Biochemist: This site on avidin from Mesorhizobium mixes aromatic side chains, charged groups and exposed backbone. How does a nanobody cover the greasy parts while satisfying the polar groups it takes out of water?

The target sequence is: MFSWKGTWRNQYGSVVIIDDDSEGLIRGVFKTALPDSSFSGMEVPLHGAAHGDVIGFTSAASGKTGPAAVSYTGIFRDGKIEMLWHTVAGLALSAEAEGEPAKLTTVGTWRAFGTSLDTFERVD

The starting nanobody is: QLQLVESGGGLVQAGGSMRLSCAASRNANFSYMGWHRQAPGKQRELVAKIDVLSADYADSVKGRFTISRDNTKNTVYLQMNSLKVEDTAVYYCAAIGGHFGIEYWGQGTQVTVSS

A model of the two together, with the target as the first chain:
Amino acid sequence: MFSWKGTWRNQYGSVVIIDDDSEGLIRGVFKTALPDSSFSGMEVPLHGAAHGDVIGFTSAASGKTGPAAVSYTGIFRDGKIEMLWHTVAGLALSAEAEGEPAKLTTVGTWRAFGTSLDTFERVD
Amino acid sequence: QLQLVESGGGLVQAGGSMRLSCAASRNANFSYMGWHRQAPGKQRELVAKIDVLSADYADSVKGRFTISRDNTKNTVYLQMNSLKVEDTAVYYCAAIGGHFGIEYWGQGTQVTVSS
């Protein structure tokens, strides 16, 4: 029987560890390797659901840029999880000139949401 | 030190076309990339944005401008057709890191549309 449990790594080195997939419920931790992510340097709990070859889960926490959420949806095929992720946050850090502190700014709807793709492979 | 570098600006006749490029110094799996512009004496305004699913445009440029990206080159483009004098501005590339983090801006490239 296929199990989602284990350690999965994407093309950037970010890691999803799924600890429990009992009864179609997903629990684990997410650790981004993206240095400019709000979650950089954090292990963030994830929770979600799976059925057959499809999976979905969400992490939400306060990171470098304040509260943010990341949701993944994916499908397992050809030995990989093909993932689409979505994010939302109401604040961003502006990269400032050298010597100035980064500044949190409110972002409008255009920049509050983002979406991209990951491919995760099992690493055991 | 992620950097965004714009190129492709210059002088163009009204009705003409121009293509801007914005290269990122590395692939950061950005949650979005986009273009803004600032005309003399005006506030910076959003022009277009793109993510993996879709592109969105300001009303003033719909049907004339197309944003696109090359997945293999960490580059976003703005194709500007049917240019008007009102499109004269400094155009800035912007991006936000994956999972919403740091917002990066390029230095800007001047576009001048002459009548």

Structural biologist: We can compare variants with the parent, meaning the best design so far. Every structure and outcome here is a model's prediction, with no laboratory measurement behind it. Numbering runs sequentially along each chain, not by an antibody scheme, and swaps are always in the binder.

Biochemist: What do I96W and G101N do in CDR3?

Structural biologist: I96 grazes target R111, and G101 makes a backbone hydrogen bond with target L93. Computed binding holds level, so the parent stays. The tryptophan rests against R111 and the asparagine keeps the L93 bond, but backbone bonds to target T115 and S38 disappear, perhaps cancelling any gain.

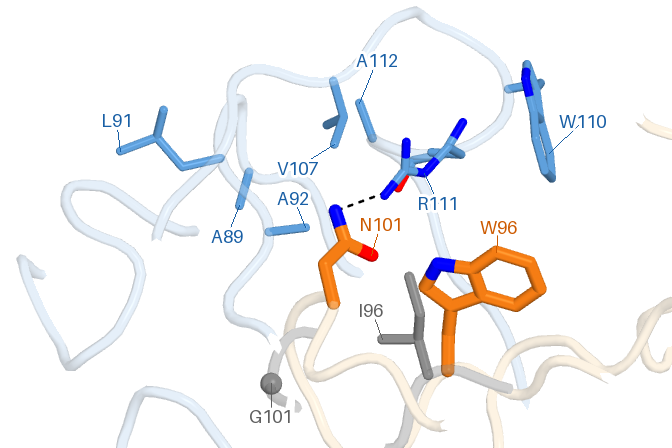
I96W and G101N near target A92 and R111, with the old binder overlaid on the new pose, old side chains gray, new ones orange and target residues blue. Dashes in these pictures mark polar contacts in a single prediction; the text goes by what most predictions agree on, which may be fewer bonds.

Biochemist: And K49F with G101F?

Structural biologist: K49, in CDR2, lies against target W110 and bonds to its backbone, while G101 pairs with target L93. This variant underperforms in silico. Its pose is too uncertain to read, though phenylalanine cannot supply lysine's side-chain hydrogen bond.

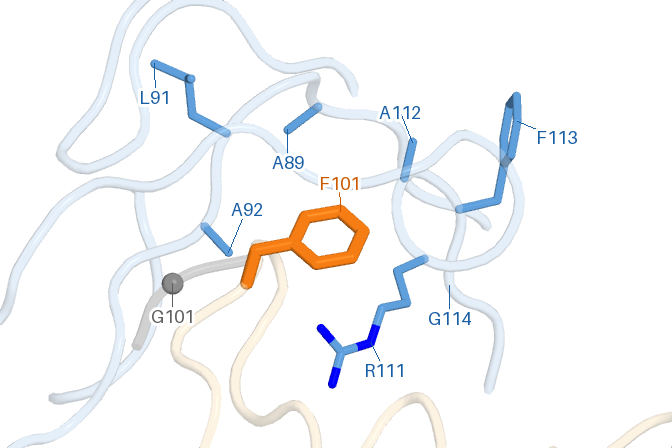
G101F near target A89, A92 and F113.

Biochemist: What about I102F alone?

Structural biologist: In CDR3, I102 touches target D36 and A95 and pairs with the D36 backbone. Computed binding is about the same, and the parent is kept. The ring reaches target D36 and L93, while binder R26 loses its salt bridge to D36. Either hydrophobic side chain seems acceptable.

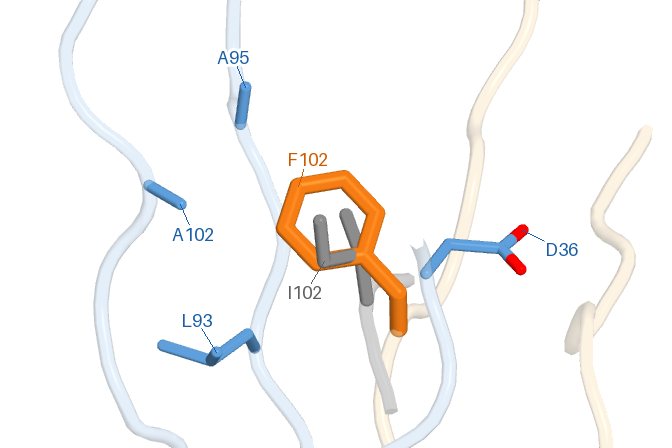
I102F beside target D36, L93 and A95.

Biochemist: How do N29Y and G101Y fare?

Structural biologist: N29, in CDR1, sits against target Y12 and W85 and hydrogen-bonds to target S116 and D118; G101 has its backbone link to target L93. Computed binding goes down sharply, and no reliable pose emerges. Tyrosine may be too bulky at either position.

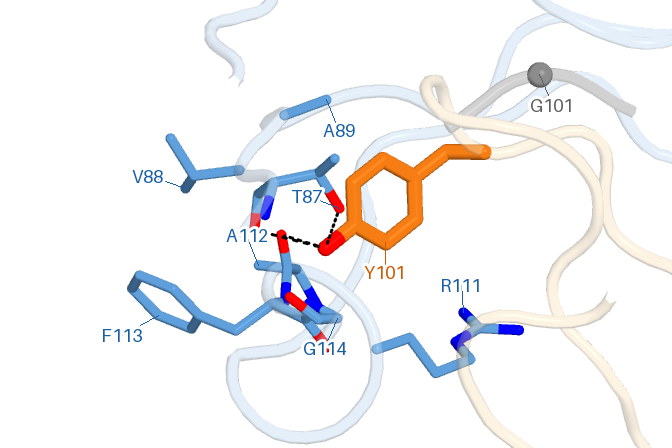
G101Y near target T87, A89 and F113.

Biochemist: What happens with S31A and G98A?

Structural biologist: S31, in CDR1, contacts target W85 and G114 and pairs with the backbone of target T115. G98, in CDR3, only brushes target L34 and W85. The pair outperforms in silico and becomes the parent. A31 keeps serine's contacts, while A98 settles against W85 and bonds through its backbone to target S37. Binder Y32, D51 and V52 also gain hydrogen bonds. The methyl at 98 may fill a small gap, but this variant cannot separate the swaps.

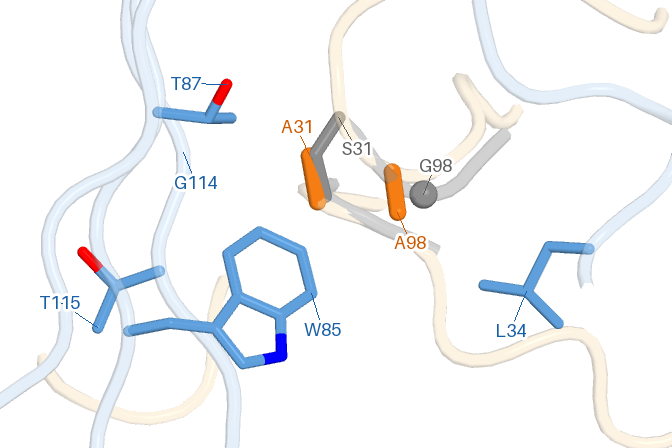
S31A and G98A with target L34, W85 and T115.

Biochemist: And D51L with L53Y, in CDR2?

Structural biologist: D51 bonds to the backbone of target T115, and L53 touches target L84 and T115. Computed binding goes down. L51 still meets T115 but cannot make that bond, and Y53 retains only L84. A looser hold on this strand is a plausible cause.

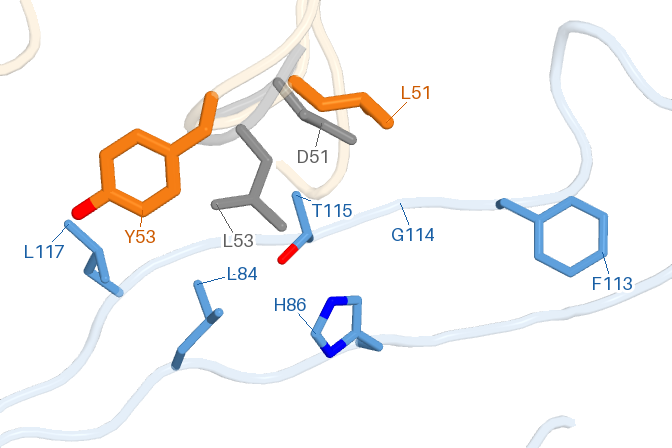
D51L and L53Y near target L84, T115 and L117.

Biochemist: What about R26K and Y32D, in CDR1?

Structural biologist: In this parent R26 only skims target D36, whereas Y32 lies against target R111 and F113 and bonds to the R111 backbone. The variant underperforms badly in silico. There is no trustworthy pose, so the missing aromatic ring is only a suspect.

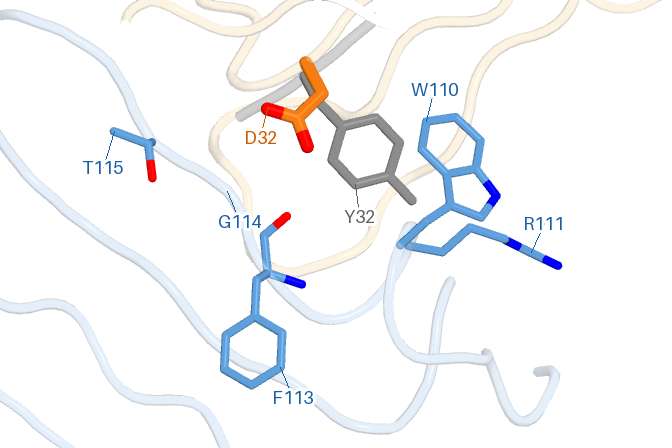
Y32D beside target R111 and F113.

Biochemist: How about Y57V with G101W?

Structural biologist: Y57, in CDR2, grazes target W110, and G101 pairs with target L93. Computed binding drops steeply. V57 remains peripheral; W101 keeps the backbone bond and reaches target T65, but hydrogen bonds to target T115 and S37 are lost elsewhere. Accommodating the ring may shift the binder. Every variant with an aromatic at 101 does worse, though each carries another swap.

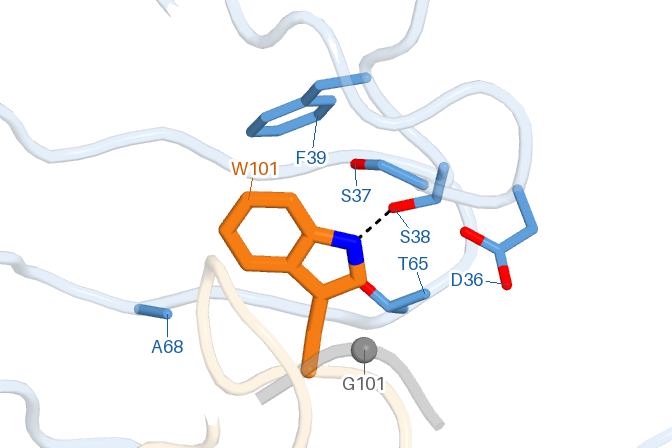
G101W near target S37, S38 and T65.

Biochemist: What do D51Q and A98S give?

Structural biologist: D51 bonds to the target T115 backbone, while A98 touches target W85 and bonds to target S37. This combination underperforms in silico. S98 preserves both contacts, but Q51 bonds to the target F113 backbone instead, and binder Y32 and V52 lose hydrogen bonds. The longer glutamine may disturb that network.

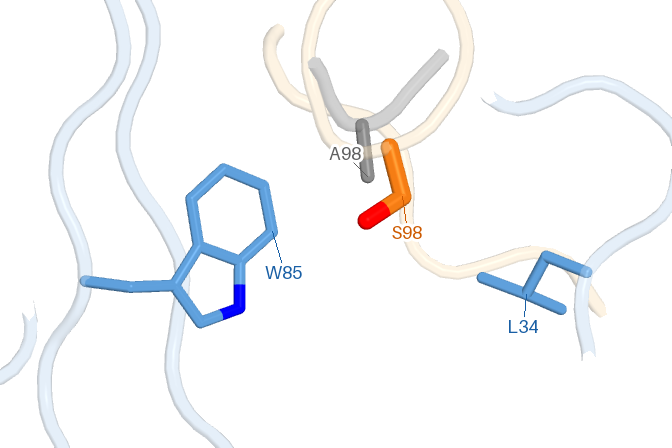
A98S beside target L34 and W85.

Biochemist: And N27L with F30T, in CDR1?

Structural biologist: N27 brushes target Y12, and binder F30 lightly meets target W85, T115 and S116. Computed binding is essentially unchanged, so the parent stands. L27 finds no lasting contact and T30 stays marginal. Binder N29 loses its bonds to target S116 and D118, perhaps offset by new packing against target Y12 and L34.

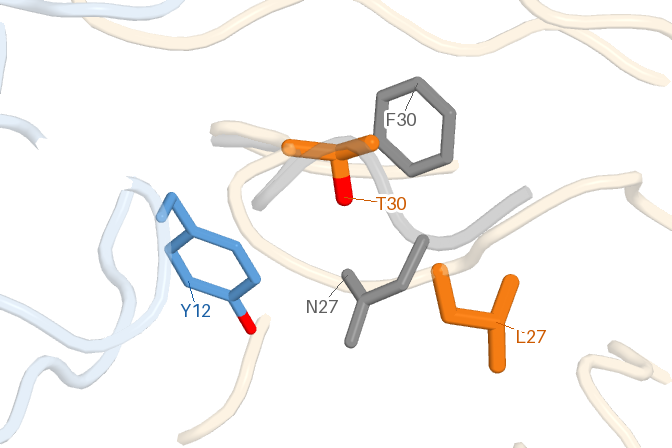
N27L and F30T with target Y12.

Biochemist: What about D56L and Y57Q, in CDR2?

Structural biologist: D56 rests against target W110, which Y57 just grazes. Computed binding goes up, and both swaps carry forward. The new side chains hardly reach W110, so direct contacts don't explain the gain. CDR3 may seat better: binder A98 gains a backbone bond with target S38, binder H99 meets target W85, and binder F100 meets target A92, although other contacts lapse.

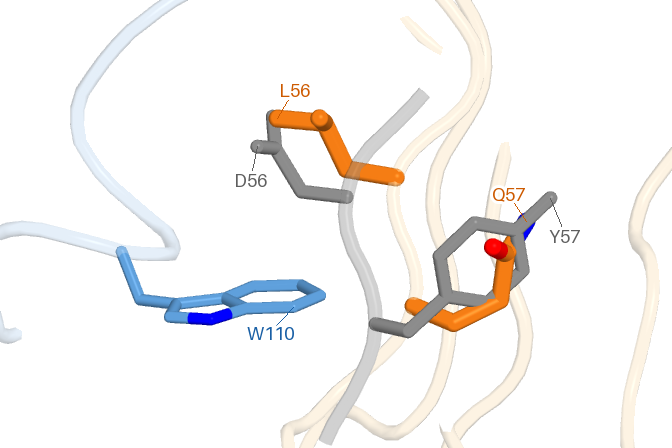
D56L and Y57Q beside target W110.

Biochemist: How do I102D and E103Y compare?

Structural biologist: I102 touches target K64, T65, L93 and A95. Its CDR3 neighbour E103 forms a salt bridge with target R111, bonds to target S94, and pairs with the L93 and A95 backbones. The variant underperforms heavily in silico. D102 gains a salt bridge to K64, but Y103 merely brushes R111. The new charge pair probably cannot repay the lost packing and glutamate network.

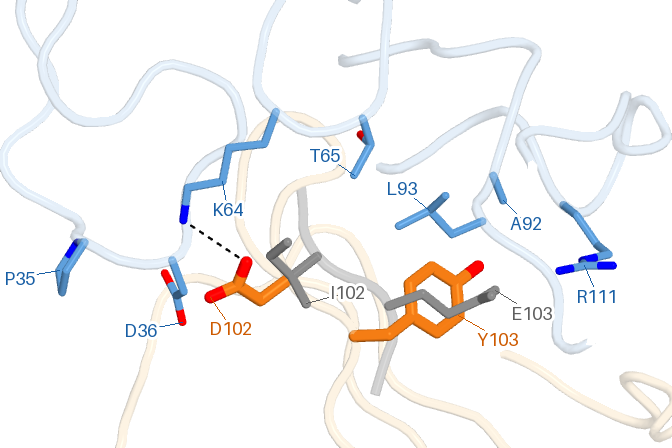
I102D and E103Y near target D36, K64 and R111.

Biochemist: And R26Q with A98G?

Structural biologist: Here R26 forms a salt bridge with target D36, while A98 touches target W85 and pairs with the target S38 backbone. Computed binding goes down a long way. Q26 has no stable partner, and G98 makes only a backbone bond to target S37. Losing either the charge or the methyl could be responsible.

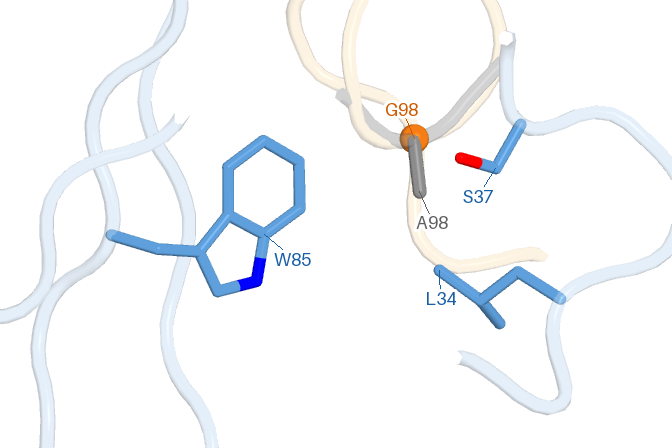
A98G with target L34, S37 and W85.

Biochemist: What happens with L53Y and E103M?

Structural biologist: L53 contacts target L84 and T115; E103 holds target R111 and the stretch from L93 to A95. The result is a large fall in computed binding. Y53 again loses T115. M103 keeps the L93 backbone bond and touches target S94, but the salt bridge and other hydrogen bonds go. That suggests the carboxylate matters, though the tyrosine may share the blame.

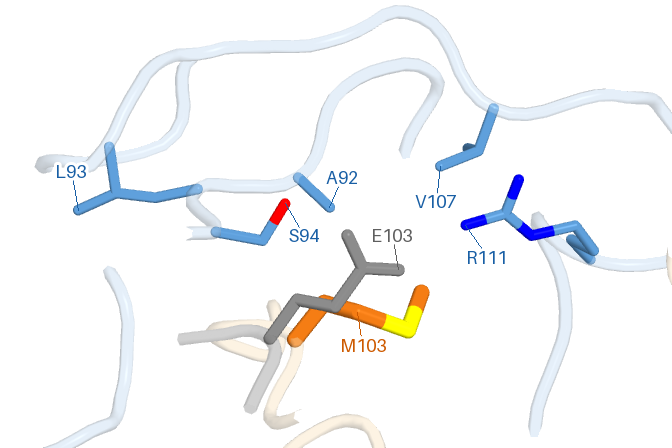
E103M beside target L93, S94 and R111.

Biochemist: How about K49Q and F100I?

Structural biologist: K49 touches target W110 and bonds to the backbones of target W110 and F113. F100, in CDR3, nestles among target T87, A89, A92, R111 and A112. In silico, this pair greatly underperforms. Q49 keeps only the W110 bond, and I100 no longer reaches A92 or R111. Both replacements may be too short.

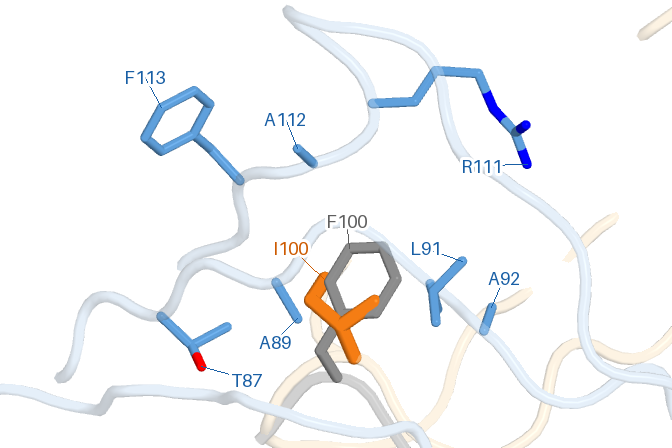
F100I among target T87, A89, A92 and A112.

Biochemist: And Y32T with E103S?

Structural biologist: Both original residues engage target R111, Y32 through packing and a hydrogen bond, E103 through charge. Computed binding plunges, with no dependable pose. Removing both partners of that arginine is a likely reason.

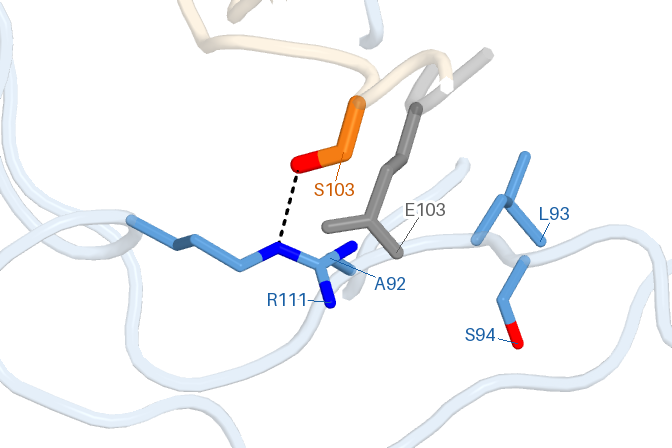
E103S near target L93, S94 and R111.

Biochemist: What does A98L do by itself?

Structural biologist: A98 sits against target W85, its backbone paired with target S38. Leucine underperforms by a wide margin in silico. The pose is uncertain, but I infer that the space suits a methyl and cannot take a large, branched side chain.

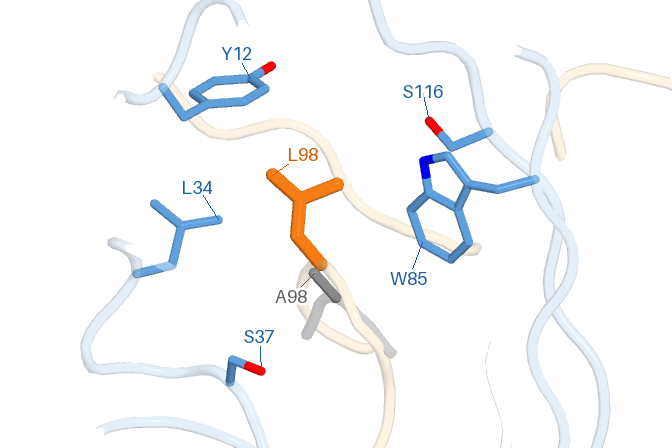
A98L near target L34, S37 and W85.

Biochemist: And A31S alone?

Structural biologist: A31 touches target W85 and G114 and pairs with the target T115 backbone. Computed binding goes up, making this the parent. Serine keeps the W85 and T115 contacts, and binder framework residue L46 gains a backbone hydrogen bond to target W110. The local contacts offer no clear explanation. The result does suggest that G98A drove the earlier gain it shared with S31A.

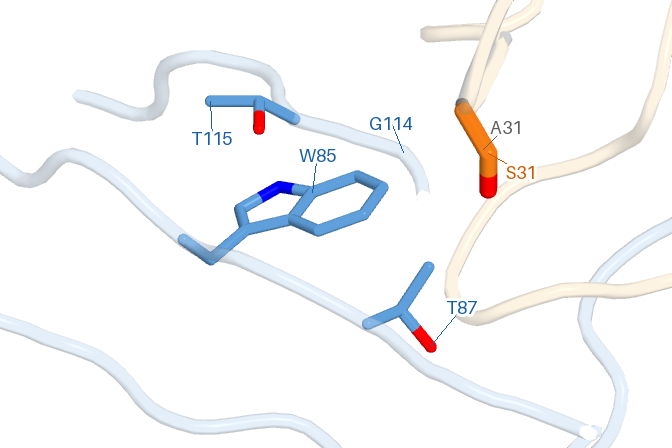
A31S beside target W85, G114 and T115.

Biochemist: What about Y32D on its own?

Structural biologist: Y32 covers target R111 and F113 and bonds to the R111 backbone. Computed binding goes down severely. Aspartate scarcely reaches either residue. Although an acid near arginine looks attractive, this position apparently needs tyrosine's reach and broad surface.

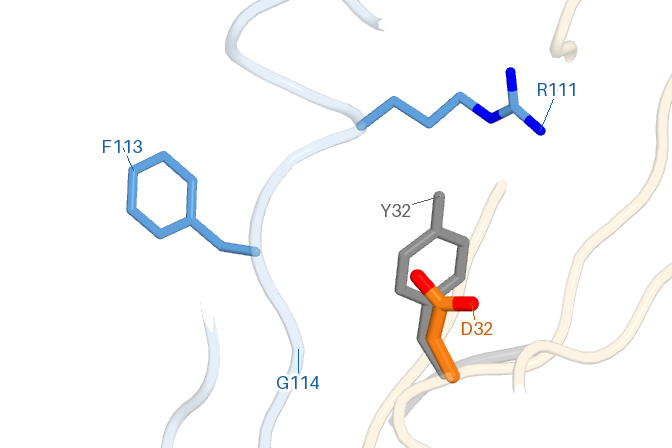
Y32D with target R111, F113 and G114.

Biochemist: Which design comes out best overall?

Structural biologist: The one carrying D56L, Y57Q and G98A, with position 31 back at serine. It far outperforms the start in silico, and its interface is predicted with confidence.

Its sequence is: QLQLVESGGGLVQAGGSMRLSCAASRNANFSYMGWHRQAPGKQRELVAKIDVLSALQADSVKGRFTISRDNTKNTVYLQMNSLKVEDTAVYYCAAIGAHFGIEYWGQGTQVTVSS

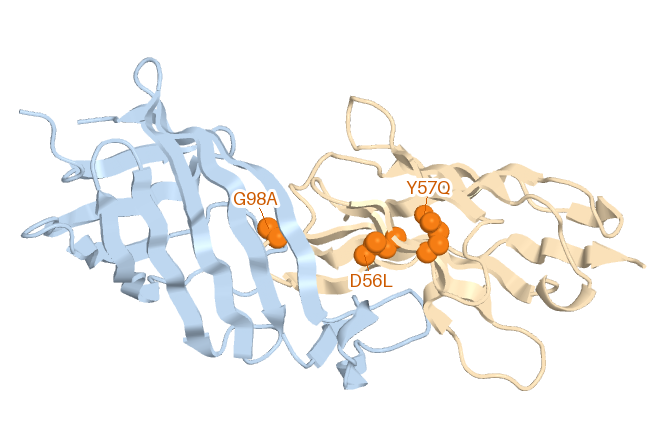
The final complex, with target pale blue, binder pale orange and side chains that differ from the start as orange spheres.

Biochemist: So what does this target want from a binder?

Structural biologist: The predictions favor surrounding target R111 with a tyrosine at binder position 32, a phenylalanine at 100 and a glutamate at 103, although only the tyrosine is tested alone. They favor alanine at 98 against target W85, and serine over alanine at 31. In CDR2, binder K49 and D51 bond to exposed target backbone while binder L53 covers target L84 and T115. Leucine at 56 and glutamine at 57 are favored as a pair, for unclear reasons. Binder H99, never varied, also lies among the target's aromatic residues.

Binder positions 27, 30 and 96 appear more tolerant, and 102 accepts isoleucine or phenylalanine. The clearest things to avoid are leucine at 98 and aspartate at 32. On the weaker evidence of paired swaps, predicted binding also suffers with aromatics at 101, tyrosine at 53, or loss of the charged side chains at 49, 51 and 103.